The target is an XRE family transcriptional regulator from Bacillota.

Target sequence: MIDDSSMKFCNLLAQMIKEAGLSNVKFYTALGIKKPYFYDILSGKVNPPPSERQFAMLRLLKPKPEQIELFFDLAAQERNEVPADIAQTLKNKDLCRELRNDIDYEKLLKNGEYKNE

Starting nanobody, numbered sequentially along the chain: QVKLQESGGGLVQPGGSLRLSCASSVPISSILAMGWYRQAPGKQRELVAGIDRDGDADYADSVKGRFTISRDDAKNTVFLQMNSLTTEDTAVYYCNALYESDGILEDYWGQGTQVTVSS

Co-folded model of the target and the binder:
Amino acid sequence: MIDDSSMKFCNLLAQMIKEAGLSNVKFYTALGIKKPYFYDILSGKVNPPPSERQFAMLRLLKPKPEQIELFFDLAAQERNEVPADIAQTLKNKDLCRELRNDIDYEKLLKNGEYKNE
Amino acid sequence: QVKLQESGGGLVQPGGSLRLSCASSVPISSILAMGWYRQAPGKQRELVAGIDRDGDADYADSVKGRFTISRDDAKNTVFLQMNSLTTEDTAVYYCNALYESDGILEDYWGQGTQVTVSS
Repeated sequence: MIDDSSMKFCNLLAQMIKEAGLSNVKFYTALGIKKPYFYDILSGKVNPPPSERQFAMLRLLKPKPEQIELFFDLAAQERNEVPADIAQTLKNKDLCRELRNDIDYEKLLKNGEYKNE
Repeated sequence: QVKLQESGGGLVQPGGSLRLSCASSVPISSILAMGWYRQAPGKQRELVAGIDRDGDADYADSVKGRFTISRDDAKNTVFLQMNSLTTEDTAVYYCNALYESDGILEDYWGQGTQVTVSS
């Protein structure tokens, strides 16, 4: 056993496809993507797919709830983005406004001051 | 509607071979993906092999190197060649087709064919 602190999206995806009882062929054809792109994802050669495809994958995989959070977190981490489930939820205007009430804009805008030479 | 008819099952000794066939009521060129699943007594149905329209296949780890899925579009038939059979391969084998009609994806299943590996 080697360090597992670096679980990757592609490893989770492979596990979830197997647990769903799907062939790789059935999965990528149902998803509507081409074989080369699918295997680039599965091997880790490319980033996890964009959010719309992430949701499409989960609709096919129907995983246990605990795997869903990990799926979105790994995809977001590897894409350097907000998790897709969170991003989708934040389209709710009222929720977005509630979160903004806690933001200190003076402090936020002072961080990362640009040094120009 | 897609109808699938399996054939070729039977009794075979360990180490023997069988070839399963799955005939389709529609051109298999119009089917997105086909495959074989199996279910042993008291177990859940599990994937054996899948094949897309281009003939690209994948296999469960337990059958890699022993089983080969193939297609013959002229006969509207998908095959499963099973070699080096063991008693653990004993199951009912089901053909599956993933078919798209009017943007809706549907799975179709055959009735199954029994494969029994016994000394």

All structures and effects on binding here are a model's predictions, not measurements.

## Variant 1

Q: The starting nanobody is the working design, and with no reliable placement on the target, its residues have no known partners. What follows from D to N at position 58 (CDR2), N to G at position 96 and L to G at position 98 (both CDR3)?

A: Predicted affinity falls. Removing a charge and two side chains leaves the placement uncertain, so contacts cannot explain the loss.

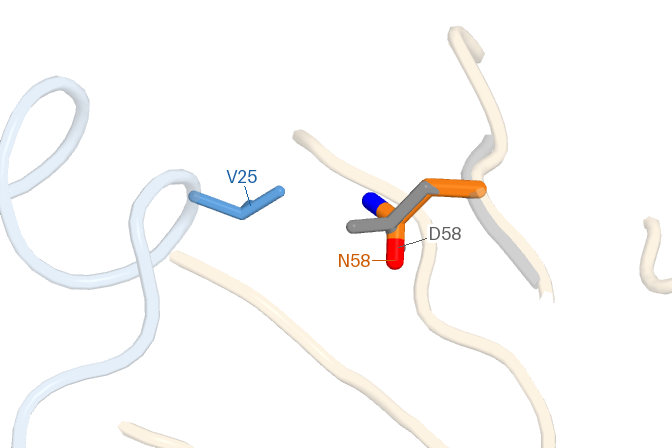
D to N at position 58 near target V25, with the old binder overlaid on the new pose; old side chains are gray, new ones orange and target residues blue. In every panel, a dashed line is a polar contact in that particular model; the text goes by what most predictions agree on, which may be fewer bonds.

## Variant 2

Q: How does the nanobody fare with L to D at position 32 (CDR1), D to S at position 58 and D to R at position 107 (CDR3)?

A: It underperforms in silico. Charge changes in all three loops yield no dependable pose.

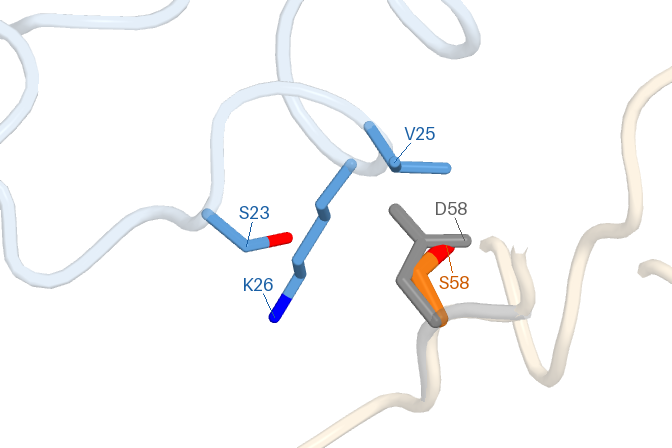
D to S at position 58 near target S23, V25 and K26, old binder overlaid.

## Variant 3

Q: What about A to L at position 57 (CDR2) and D to E at position 107?

A: This pair is predicted to bind worse. A larger hydrophobic group and a longer acid leave the docking unresolved.

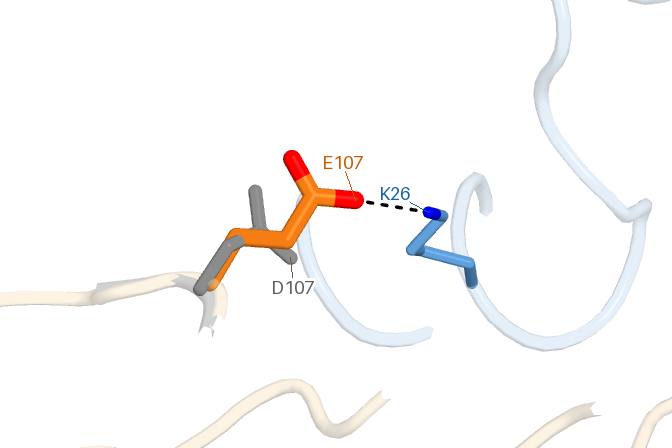
D to E at position 107 near target K26.

## Variant 4

Q: What comes of D to W at position 56 (CDR2), L to E at position 98 and D to L at position 107?

A: Predicted affinity drops. Two acids become hydrophobic and a leucine becomes acidic, with no trustworthy interface emerging.

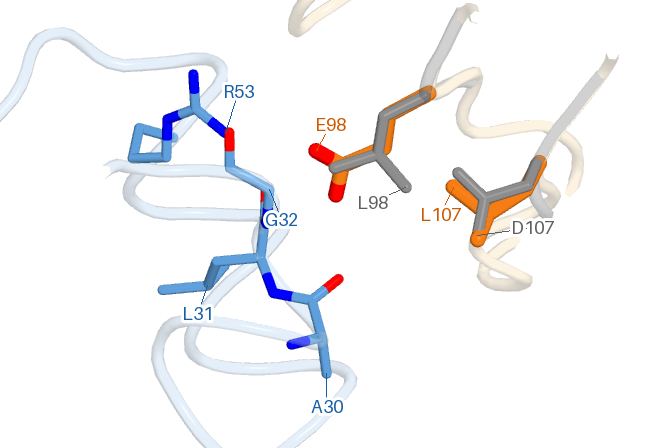
L to E at position 98 and D to L at position 107 near target A30, L31, G32 and R53, old binder overlaid.

## Variant 5

Q: CDR2 takes D to T at position 52 and D to V at position 58. What happens?

A: The variant underperforms in silico. Neutral, branched side chains replace both acids, and the pose stays uncertain.

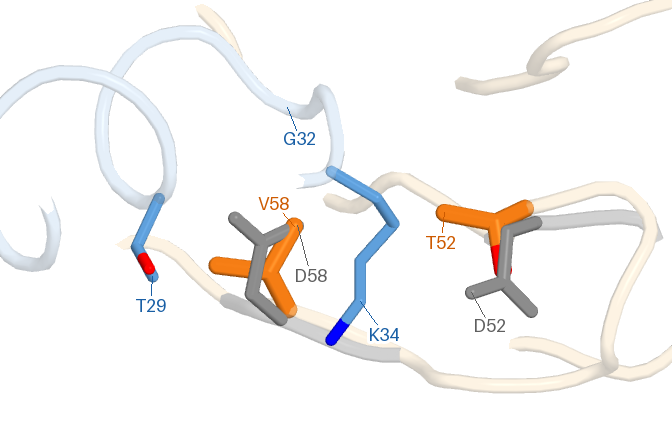
D to T at position 52 and D to V at position 58 near target T29, G32 and K34, old binder overlaid.

## Variant 6

Q: How do D to Q at position 56 and L to V at position 98 compare with the working design?

A: They are predicted to bind worse. Glutamine is polar but uncharged and valine is shorter than leucine, but no reliable contacts show which matters.

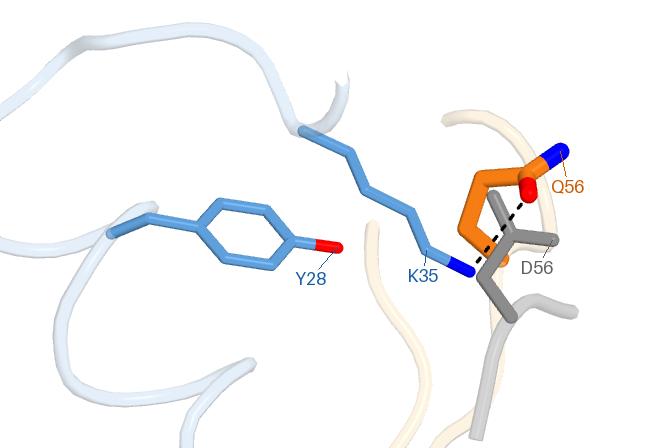
D to Q at position 56 near target Y28 and K35.

## Variant 7

Q: What if CDR2 carries I to M at position 51, D to L at position 56 and D to S at position 58?

A: Predicted affinity falls. The loop is greasier and less acidic, yet finds no definite site.

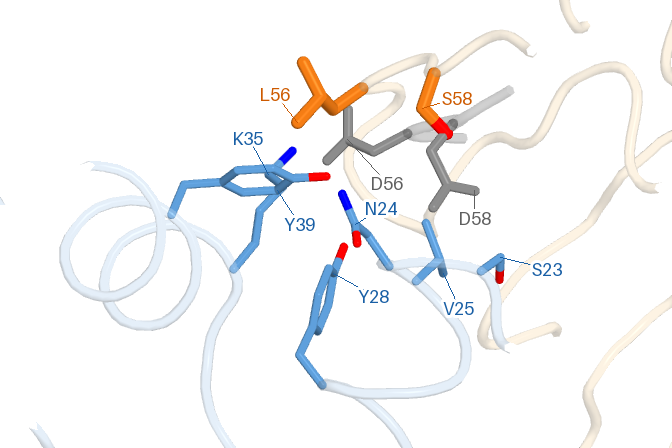
D to L at position 56 and D to S at position 58 near target residues including V25, Y28 and K35.

## Variant 8

Q: What is the effect of G to S at position 50 and D to R at position 52, both in CDR2?

A: The model predicts worse binding. Reduced backbone freedom and a reversed charge come without a credible pose.

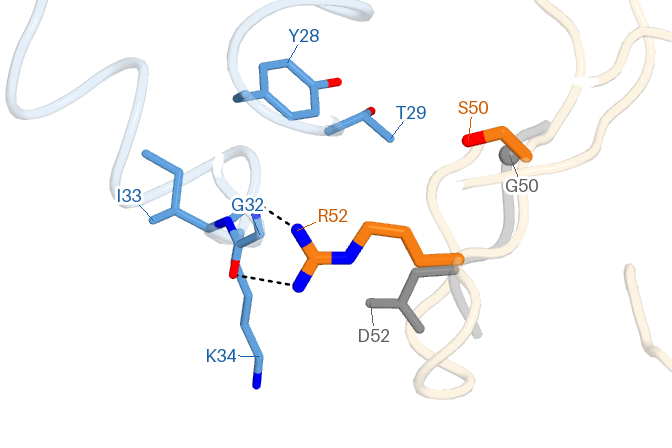
G to S at position 50 and D to R at position 52 near target Y28, T29 and K34, old binder overlaid.

## Variant 9

Q: And D to V at position 52 with D to G at position 58?

A: The combination underperforms in silico. Two carboxylates are gone, and the binder's placement remains unclear.

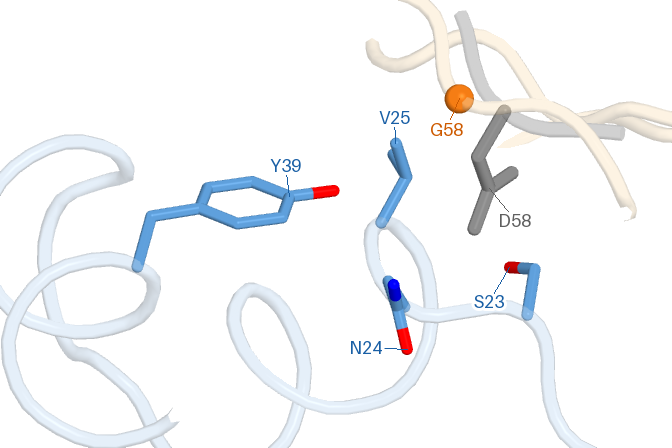
D to G at position 58 near target S23, N24, V25 and Y39.

## Variant 10

Q: What results from D to V at position 52, D to M at position 56 and D to T at position 107?

A: Predicted affinity declines. Three negative charges are lost, though no settled pose links them to the outcome.

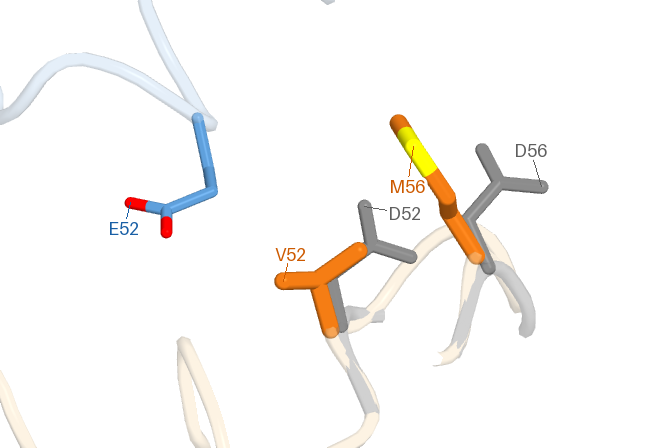
D to V at position 52 and D to M at position 56 near target E52, old binder overlaid.

## Variant 11

Q: How about I to V at position 28 (CDR1), G to R at position 55 (CDR2) and E to H at position 106 (CDR3)?

A: This variant is predicted to bind worse. Its loops are more positive, but its docking is too uncertain to suggest a cause.

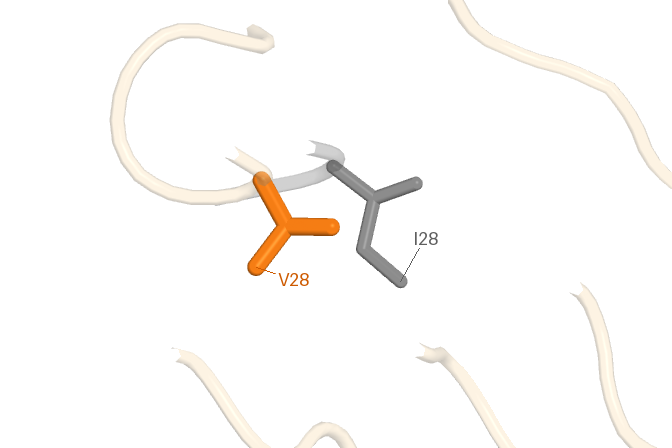
I to V at position 28, with no target residue close enough to draw.

## Variant 12

Q: What do A to V at position 33 (CDR1), D to V at position 52 and L to G at position 105 (CDR3) do?

A: Together they underperform in silico. Adding two small hydrophobic groups and removing another establishes no clear interface.

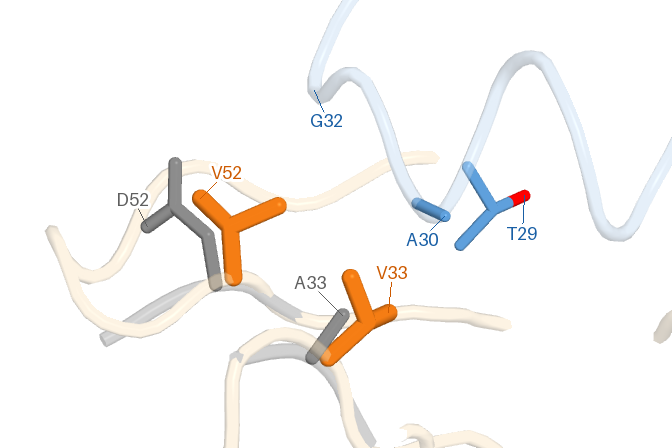
A to V at position 33 and D to V at position 52 near target T29, A30 and G32, old binder overlaid.

## Variant 13

Q: What follows from I to Y at position 51, D to V at position 52 and L to Y at position 105?

A: Predicted affinity falls. Despite two new aromatic rings, the pose is unresolved, and the working design is still the starting nanobody.

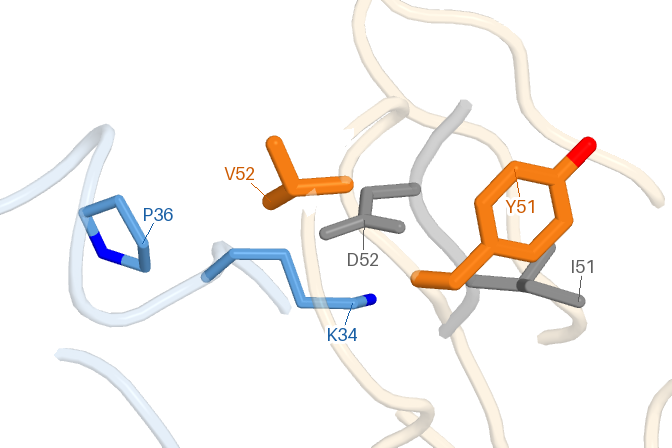
I to Y at position 51 and D to V at position 52 near target K34 and P36, old binder overlaid.

## Variant 14

Q: What happens with L to D at position 32, A to W at position 33 and D to E at position 107, none of which has an established partner?

A: Predicted affinity rises sharply, and all three edits enter the working design. A definite pose appears: binder W33 lies against target V25, K26 and T29, binder E107 forms a salt bridge with target K26, and binder D32 just grazes target T29.

The broad indole plausibly covers the nonpolar parts of this helix while glutamate reaches the lysine's charge. D32 and E107 each appeared in an earlier losing variant, which points toward W33 or the combination, but no edit is isolated.

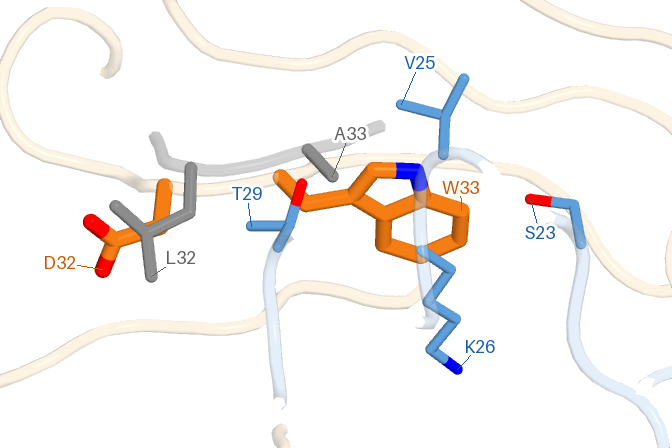
L to D at position 32 and A to W at position 33 near target S23, V25, K26 and T29.

## Variant 15

Q: Binder D32 brushes target T29, and binder W33 covers target V25, K26 and T29. What comes of D to L at position 32 and W to I at position 33?

A: The variant is predicted to bind far worse. The defined pose disappears even though E107 remains. Isoleucine, like alanine and valine before it, probably offers too little surface to replace the ring, although losing D32 may contribute.

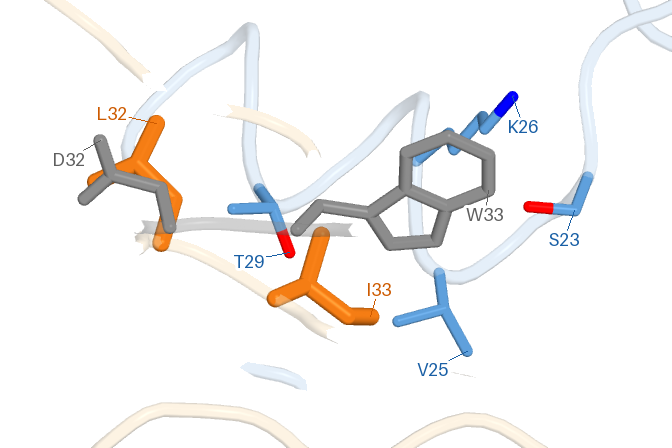
D to L at position 32 and W to I at position 33 near target S23, V25, K26 and T29.

## Variant 16

Q: Binder D56 rests against target K35 and forms a salt bridge with it, while binder L98 contacts target K26 and A30. How do D to G at position 56 and L to I at position 98 fare?

A: Predicted affinity falls steeply, and the placement becomes unreliable again. Glycine cannot pair with a lysine, and isoleucine branches closer to the backbone than leucine, so it may fit the helix poorly. Either could be responsible.

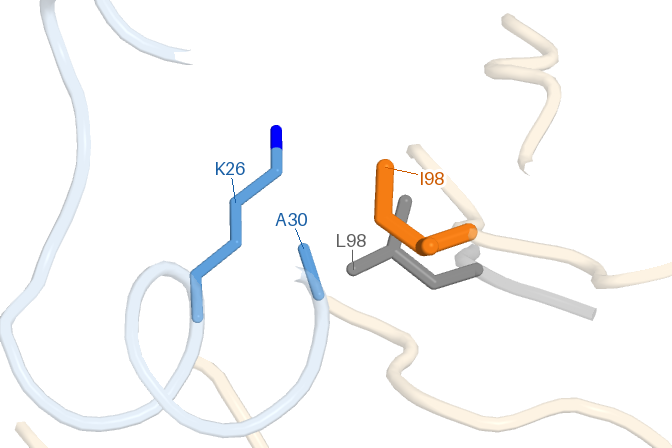
L to I at position 98 near target K26 and A30.

## Variant 17

Q: With the same contacts at stake, what about D to N at position 56 and L to Y at position 98?

A: This underperforms in silico, and the working design stands. Binder N56 touches target V25 and hydrogen bonds to target K35, while binder Y98 keeps the leucine's partners. Trading a salt bridge for a neutral hydrogen bond is a likely cost, though the bulkier ring may also matter.

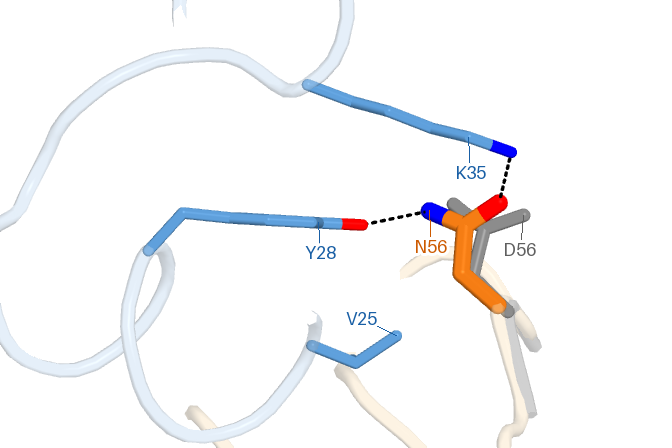
D to N at position 56 near target V25, Y28 and K35.

## Variant 18

Q: Binder D52 sits against target V25, and binder R53, also in CDR2, has no consistent partner. What results from D to S at position 52 and R to K at position 53?

A: Predicted affinity rises, and the working design keeps both edits. Binder S52 only skims target V25 and T29, and K53 likewise lacks a stable partner. However, binder D56 now also contacts target V25 and hydrogen bonds to target Y28.

A small, neutral residue beside the valine may let the loop settle closer. Earlier replacements of D52 lost, but in designs lacking W33, and serine's effect cannot be separated from lysine's here.

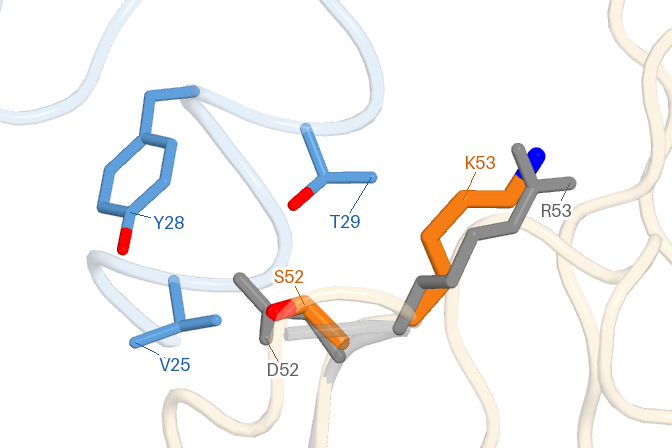
D to S at position 52 and R to K at position 53 near target V25, Y28 and T29.

## Variant 19

Q: Binder D56 engages target V25, Y28 and K35, binder L98 meets target K26 and A30, and binder L105 touches target A30. What follows from D to V at position 56, L to W at position 98 and L to M at position 105?

A: The variant is predicted to bind much worse. Binder V56 retains only target V25, losing the salt bridge and hydrogen bond. Binder W98 adds target L22 and L60 to its position's partners, and M105 stays on target A30.

Elsewhere, binder W33 loses target T29, binder L47 loses target L22, and binder D58 trades its hydrogen bond to target S23 for simple contact. The large ring may shift the interface, and its extra packing apparently cannot offset the lost polar bonds.

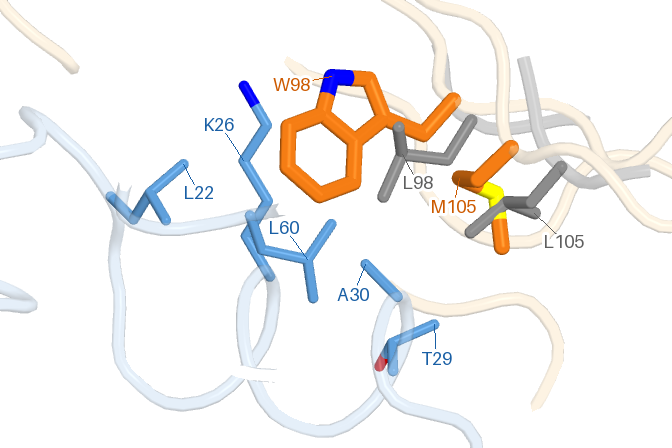
L to W at position 98 and L to M at position 105 near target L22, K26, T29, A30 and L60.

## What the predictions favor

The best design overall is variant 18, which differs from the start by D32, W33, S52, K53 and E107. It is predicted to bind far better than the starting nanobody, with moderate confidence in its interface.

Final sequence: QVKLQESGGGLVQPGGSLRLSCASSVPISSIDWMGWYRQAPGKQRELVAGISKDGDADYADSVKGRFTISRDDAKNTVFLQMNSLTTEDTAVYYCNALYESDGILEEYWGQGTQVTVSS

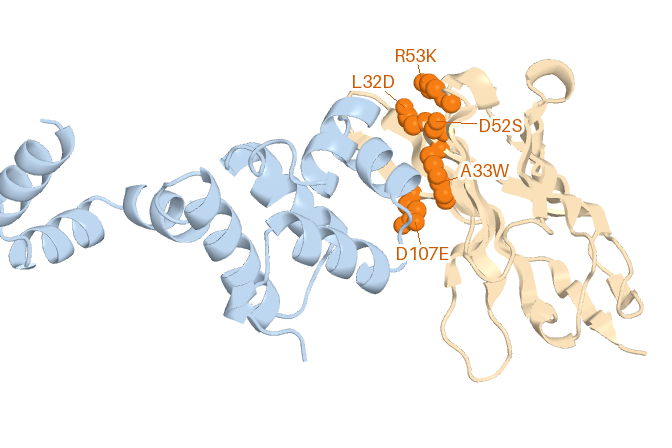
The final complex, with the target pale blue, the binder pale orange and side chains that differ from the start as orange spheres.

The predictions favor a broad aromatic at binder position 33, over target V25, K26 and T29, and acids facing both target lysines: binder E107 for K26 and D56 for K35. Binder L98 and L105 supply medium-sized hydrophobic groups at target A30, and framework L47 lies against target L22 and S23.

Hydrogen bonds complete the site. Binder D56 reaches target Y28, and binder D58 reaches target S23 and the V25 backbone. Binder N96 and framework Y37 both meet target K26, with Y37 also bonding to the target G21 backbone. A small, neutral residue appears to suit binder position 52.

Because the edits came in groups, the cautions are inferences: avoid shrinking W33, removing the charge of D56 or reshaping L98, even where a larger side chain would touch more of the target.